Designing a minibinder against a Rieske domain

The surface covered by the binder was a patchwork of strands and loops on a Rieske (2Fe-2S) domain protein from Acidimicrobiaceae. It offered a tyrosine among acidic side chains, a loop bearing tryptophan, lysine and histidine, and another loop presenting leucine and proline.

The target sequence: MAVVGRVEDFVDAKPRAVEVDGHPVCVVRIGDRFFAVDDICSHAHYRLSEGDVYEEELEIECWKHGSTFSLLDGRPQSLPATRPIGVHRISVREDGSVEVELGGDK

The starting binder, a helical protein of 80 residues: GIEAALRFAYSIYQRRPSALPLKEEFRYARLFRERYGLSEKQAYALLSAINQAARRLKKGKIKKKPTPEEFRKQYDFFAQ

Every structure and outcome here came from computational prediction, not from measurement. All mutations were in the binder, and each variant was compared with the current lead, the best design up to that point.

1. S48N changed a serine on binder helix 3 that hydrogen-bonded to the backbone of target H65. The mutation rendered the binder far less sticky in the prediction, with no reliable placement on the target. A hydroxyl reaching the target's backbone may have left little room for a larger amide.

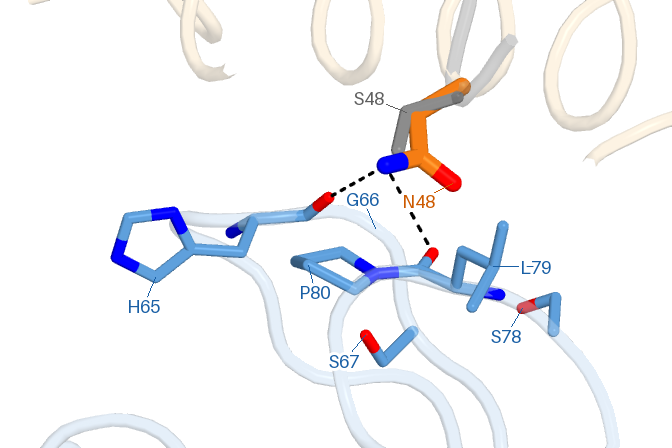
S48N is shown near target H65, G66 and L79, with the old side chain gray, the new one orange and target residues blue. Throughout, dashed lines are the polar contacts of just the one model drawn; the text goes by what most predictions agree on, which may be fewer bonds.

2. N51A shortened a helix 3 asparagine that only grazed target S78. Swapped into the current lead, it impaired predicted binding. Alanine made no lasting contact, although binder S48 gained a hydrogen bond to the backbone of target L79. The asparagine perhaps contributed more than its light touch suggested.

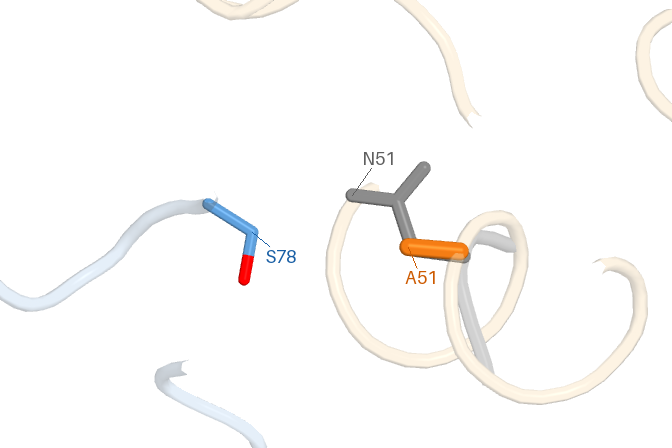
N51A is shown beside target S78.

3. F78H replaced a helix 4 phenylalanine that lay against target K64, H65 and G66. With it, the modelled complex seemed more loosely bound. Histidine hydrogen-bonded to the backbone of target K64, and binder Q52 gained packing against target E61, but these apparently did not make up for a nonpolar ring spread across the loop.

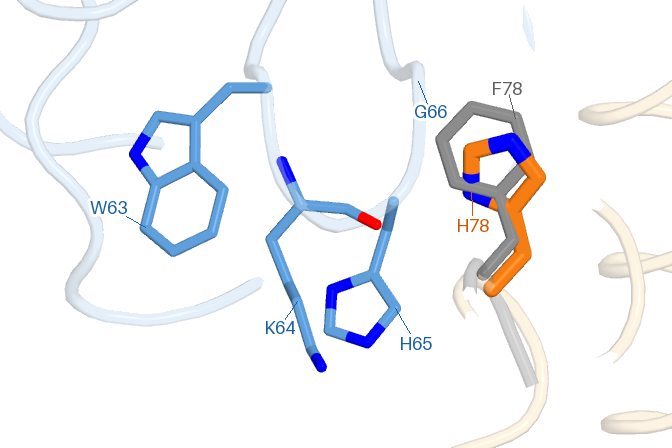
F78H is shown with target W63, K64, H65 and G66.

4. R55K altered a helix 3 arginine that rested on target Y54 and T68 and formed a salt bridge with target E61. It left the binder far less sticky in the prediction, without a dependable binding arrangement. Lysine kept the charge, so arginine's reach and flat, hydrogen-bonding guanidinium group probably mattered.

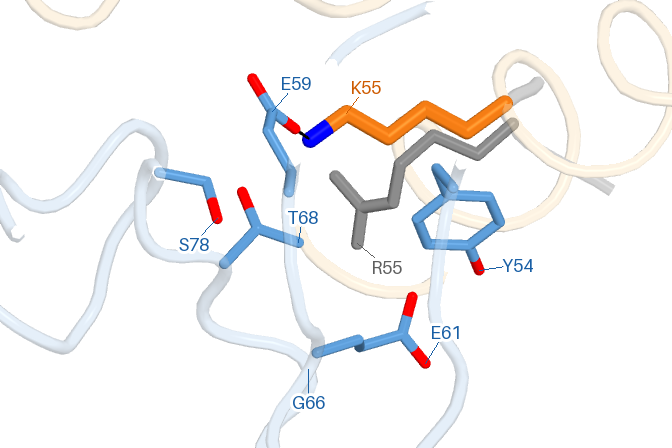
R55K is shown among target Y54, E61 and T68.

5. E25S shortened a helix 2 glutamate that touched target S78 and L79 and hydrogen-bonded to the latter's backbone. The change left predicted binding about the same and was not kept. Serine retained only the packing against target L79, suggesting that glutamate's other contacts brought little net benefit.

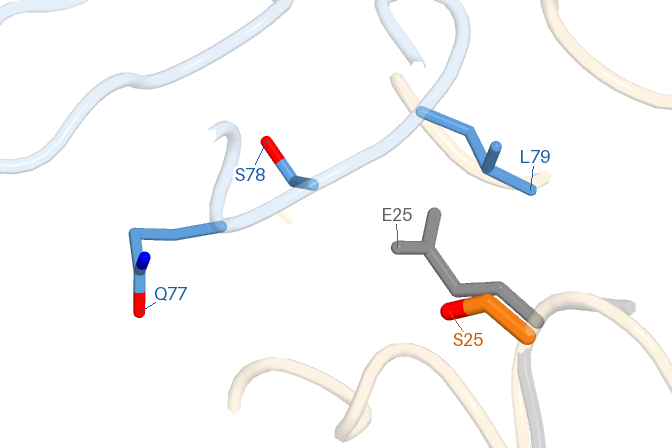
E25S is shown with target Q77, S78 and L79.

6. E25P/K59R/F77L changed that glutamate, a helix 3 lysine that lay on target Y54 and paired with target E55, and a helix 4 phenylalanine against target W63 and K64. The computed complex seemed far more loosely bound, and its geometry was uncertain. Proline may have disrupted helix 2, but the three effects could not be separated.

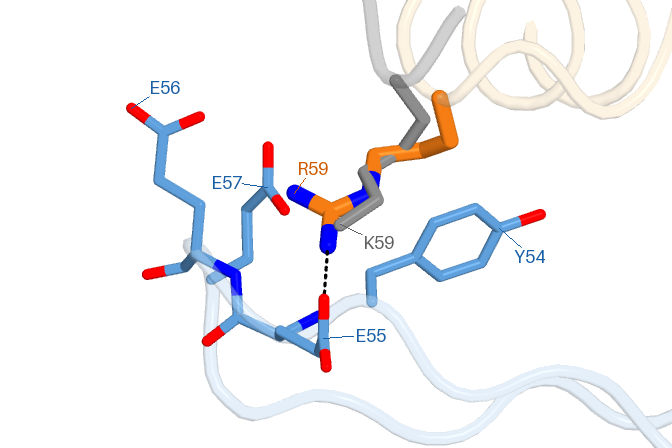
K59R is shown near target Y54, E55 and E57.

7. L22P/F26V/F77W changed the same phenylalanine and two helix 2 residues: L22, which covered target Q77, S78 and L79, and F26, which also met target L79. Together they made the binder far less sticky in the prediction, and no convincing complex emerged. Proline and valine both suit helices poorly, a plausible cause, though no single mutation could be blamed.

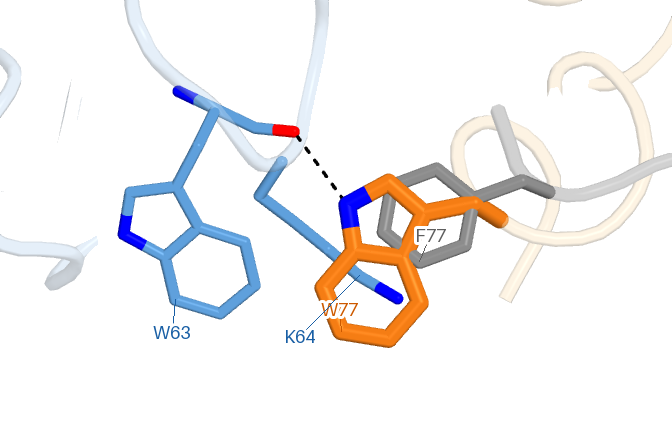
F77W is shown beside target W63 and K64.

8. R56L replaced a helix 3 arginine that merely brushed target Y54. Introduced into the current lead, it severely impaired predicted binding and left the binder's position unresolved. That faint original contact did not explain so large a loss.

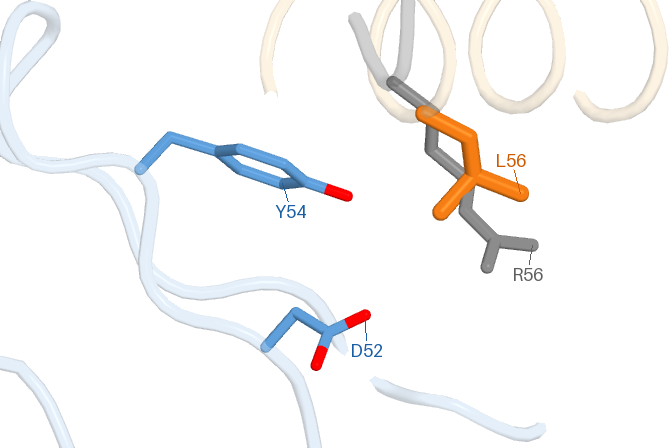
R56L is shown with target D52 and Y54.

9. R56D gave that same position, at the edge of target Y54, a negative charge. The modelled complex seemed far more loosely bound, again with no trustworthy arrangement. Since both neutral and acidic replacements fared badly, arginine may have helped by complementing the acidic surface nearby.

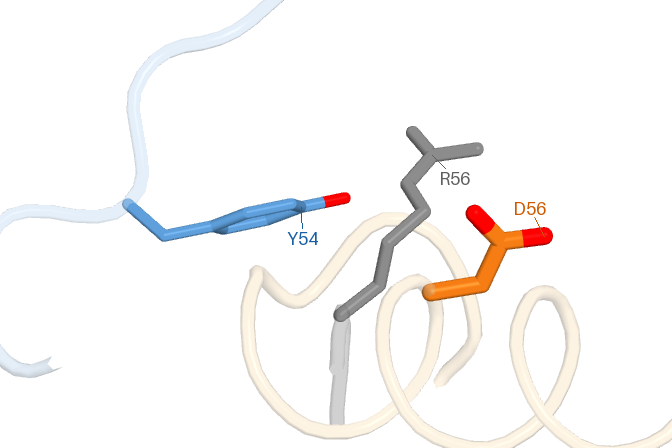
R56D is shown beside target Y54.

10. E25I put isoleucine in place of the glutamate against target S78 and L79. It rendered the binder far less sticky in the prediction, with no settled placement. Serine had been tolerated, so the trouble was perhaps a branched, nonpolar side chain crowding the target's polar backbone.

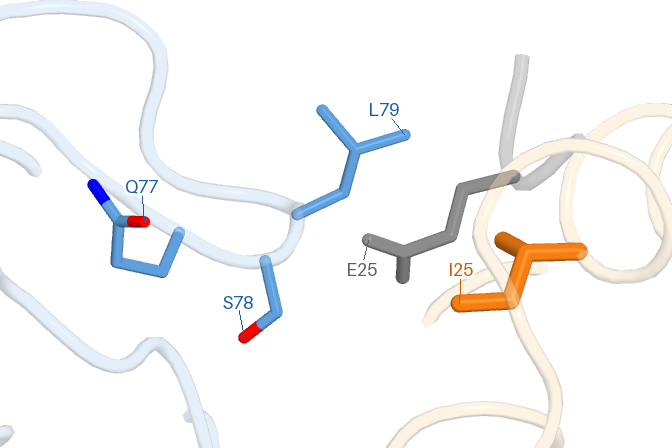
E25I is shown with target Q77, S78 and L79.

11. F77W, now alone, enlarged the ring resting on target W63 and K64. The swap impaired predicted binding. Tryptophan lay against target W63 and hydrogen-bonded to its backbone, while binder Q80 gained a hydrogen bond to target K64. The ring's own packing against that lysine disappeared, however, suggesting that phenylalanine fitted the loop better.

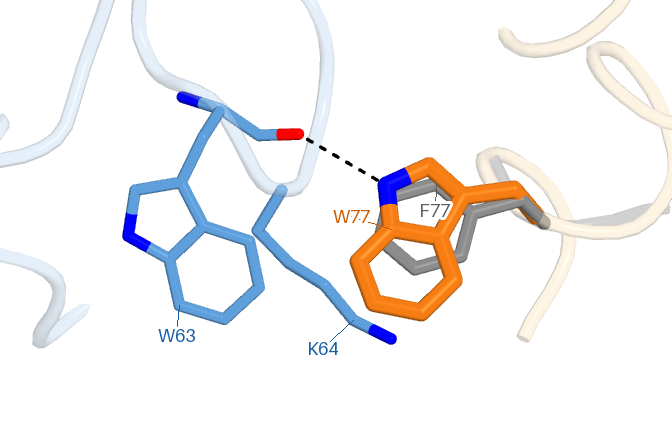
F77W is shown with target W63 and K64.

12. E25D took one methylene out of the glutamate beside target S78 and L79. With it, the computed complex seemed more loosely bound. Aspartate kept the packing and backbone hydrogen bond at target L79 but lost target S78. Serine had lost that contact harmlessly, so the likelier cost was a negative charge held awkwardly on a short side chain.

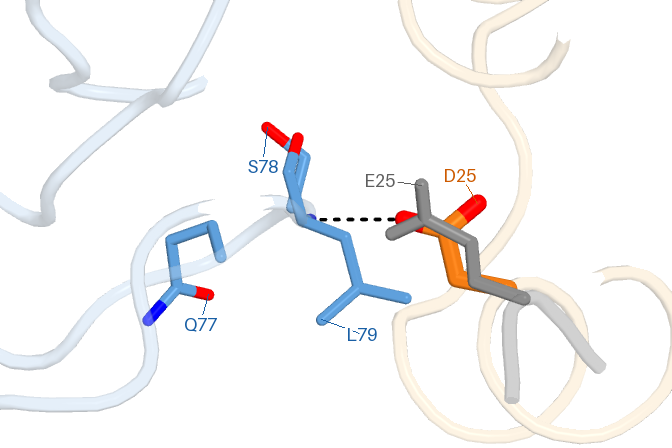
E25D is shown near target Q77, S78 and L79.

13. R55W exchanged the arginine spanning target Y54, T68 and E61 for tryptophan. The binder was predicted to be far less sticky and could not be placed with confidence. Neither lysine's charge nor tryptophan's flat face had sufficed, so the site probably favored arginine's combination of the two.

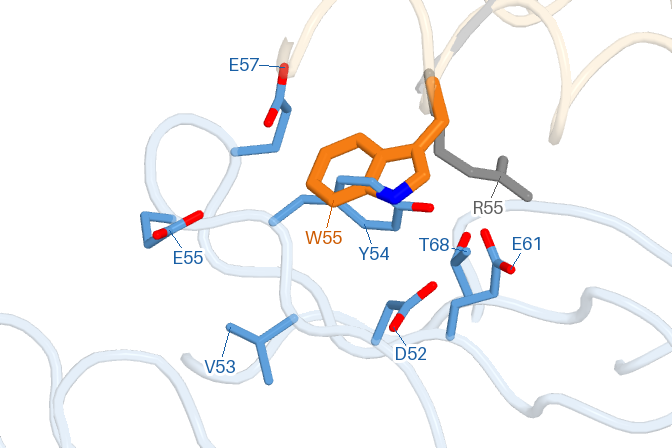
R55W is shown near target Y54, E61 and T68, with the variant laid onto the earlier design's pose.

14. K58M replaced a helix 3 lysine that formed a salt bridge with target E57. In the current lead, the change impaired predicted binding. Methionine only skimmed that glutamate, and since it is similar to lysine in size, the missing charge was the likely cause.

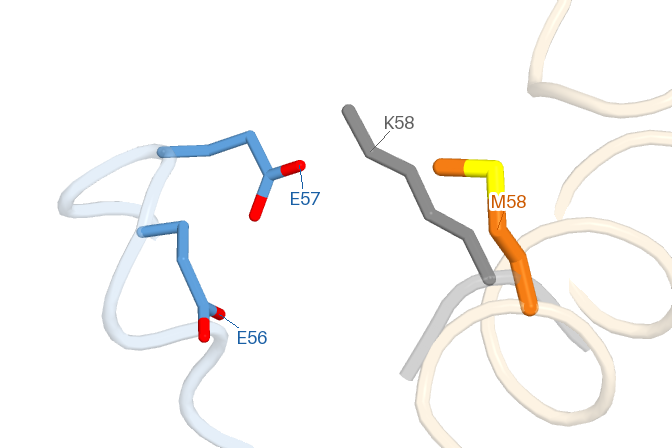
K58M is shown with target E56 and E57.

15. Q52H changed a helix 3 glutamine that hydrogen-bonded to target E61. The modelled complex seemed more tightly bound, and this variant replaced the starting design as the current lead. Histidine bonded to the same glutamate, and its stiffer side chain may have held that interaction more steadily.

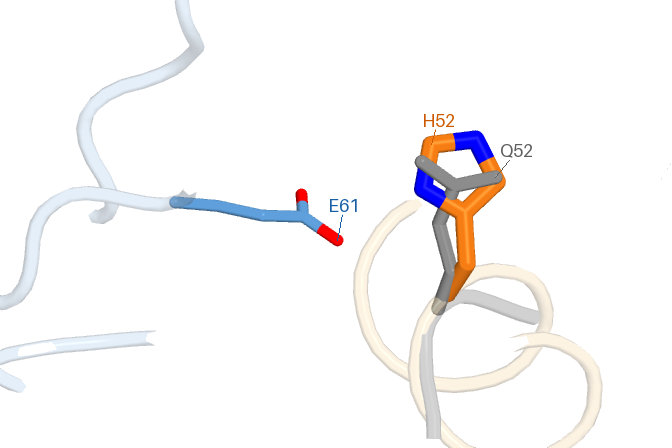
Q52H is shown beside target E61.

16. K61A trimmed a binder loop lysine that had paired with target D52 in the starting design but had no stable partner in the current lead. It rendered the binder stickier in the prediction and was carried forward with Q52H. Alanine made no stable contact either, so the contacts left this gain unexplained.

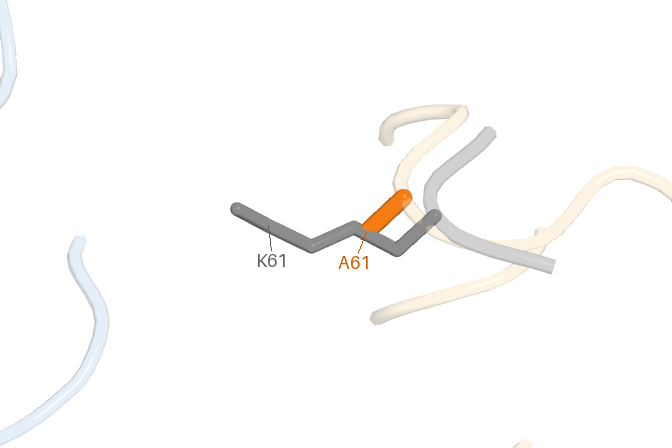
K61A is shown with no target residue close enough to be drawn.

17. E25Q/F26Y/K64R changed the glutamate at target S78 and L79, the phenylalanine on target L79, and a binder loop lysine without a regular target contact. Added to the current lead, the trio boosted predicted binding and was kept. Binder Q25 hydrogen-bonded to the backbones of target Q77 and L79 and lay against target S78. Binder Y26 stayed on target L79, while binder R64 found no steady partner. A long, neutral amide plausibly suited that exposed backbone, but its contribution was not isolated.

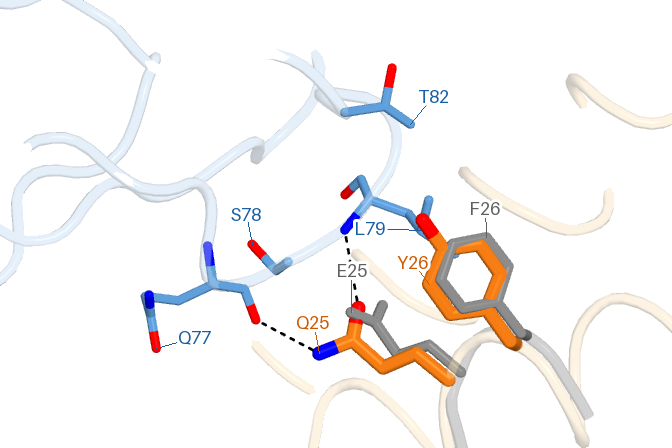
E25Q and F26Y are shown with target Q77, S78, L79 and T82.

18. Y26L/Y44E/F78I replaced three binder rings: Y26 on target L79, Y44 of helix 3 on target L79 and P80, and F78 across target K64, H65 and G66. The computed complex seemed far more loosely bound. The new leucine still met target L79, but the glutamate kept only target P80 and the isoleucine only target H65. Binder Q25 lost its bond to target Q77, and binder R55 and K59 lost salt bridges to target E59 and E55, respectively. New contacts from binder L22, Q25 and N51 to target L79 or S78 did not compensate. Losing F78 probably contributed, given the result with F78H.

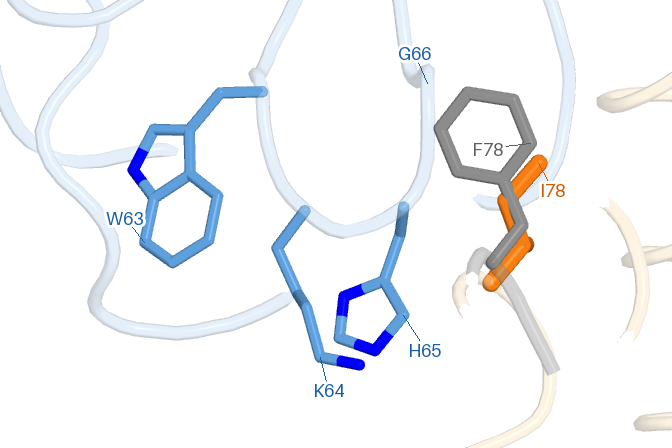
F78I is shown with target W63, K64, H65 and G66.

19. A29L/Y44N/P66V changed the tyrosine on target L79 and P80, along with a helix 2 alanine and a binder loop proline, neither in steady contact with the target. The mutations made the binder stickier in the prediction and were all kept. Binder L29 now reached target L79, binder N44 stayed against target P80, and binder V66 made no lasting contact. Binder R55 gained a hydrogen bond to target S78, while binder R56 lost a salt bridge to target D52 and binder K58 lost packing against target E57. The new leucine may have taken over part of the tyrosine's nonpolar role, though the gain belonged to the set.

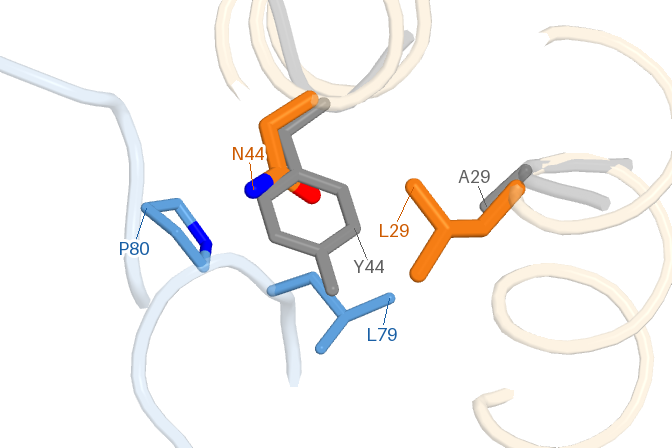
Y44N and A29L are shown with target L79 and P80.

That variant was the best overall, carrying E25Q/F26Y/A29L/Y44N/Q52H/K61A/K64R/P66V. Its predicted binding was far better than that of the starting design, and its interface was modelled with confidence.

The final sequence: GIEAALRFAYSIYQRRPSALPLKEQYRYLRLFRERYGLSEKQANALLSAINHAARRLKKGAIKRKVTPEEFRKQYDFFAQ

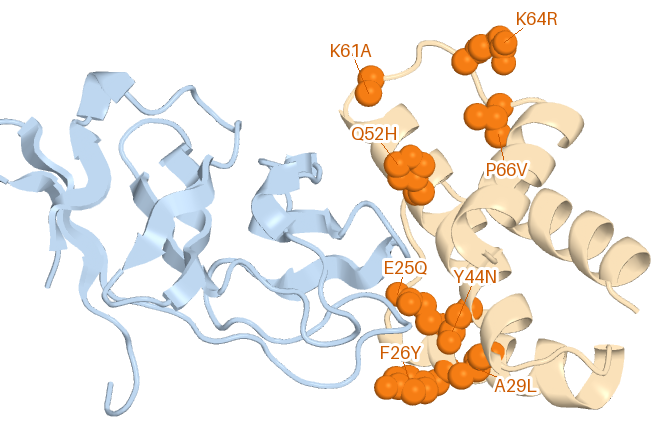
The whole final complex is shown with the target pale blue, the binder pale orange and the side chains that differ from the start as orange spheres.

So what did this target want from a binder? Along the acidic patch, the predictions favored a positively charged helix 3. Binder R55 lay across target Y54 and T68 and paired with target E61, binder K58 and K59 paired with target E57 and E55, and binder H52 hydrogen-bonded to target E61. They also favored keeping arginine at binder position 56, asparagine at 51 and a small serine at 48.

Around target L79, the best prediction combined packing from binder Y26 and L29 with backbone hydrogen bonds from a neutral Q25, while binder N44 met target P80, although all of these arrived in groups. Over the target stretch from W63 to G66, phenylalanine was preferred at binder positions 77 and 78.

The predictions argued against removing positive charge from binder positions 56 and 58, replacing R55 even with lysine, or putting isoleucine or aspartate at 25, and less directly against proline in helix 2. They also disfavored trading the packing of binder F77 or F78 for a new hydrogen bond.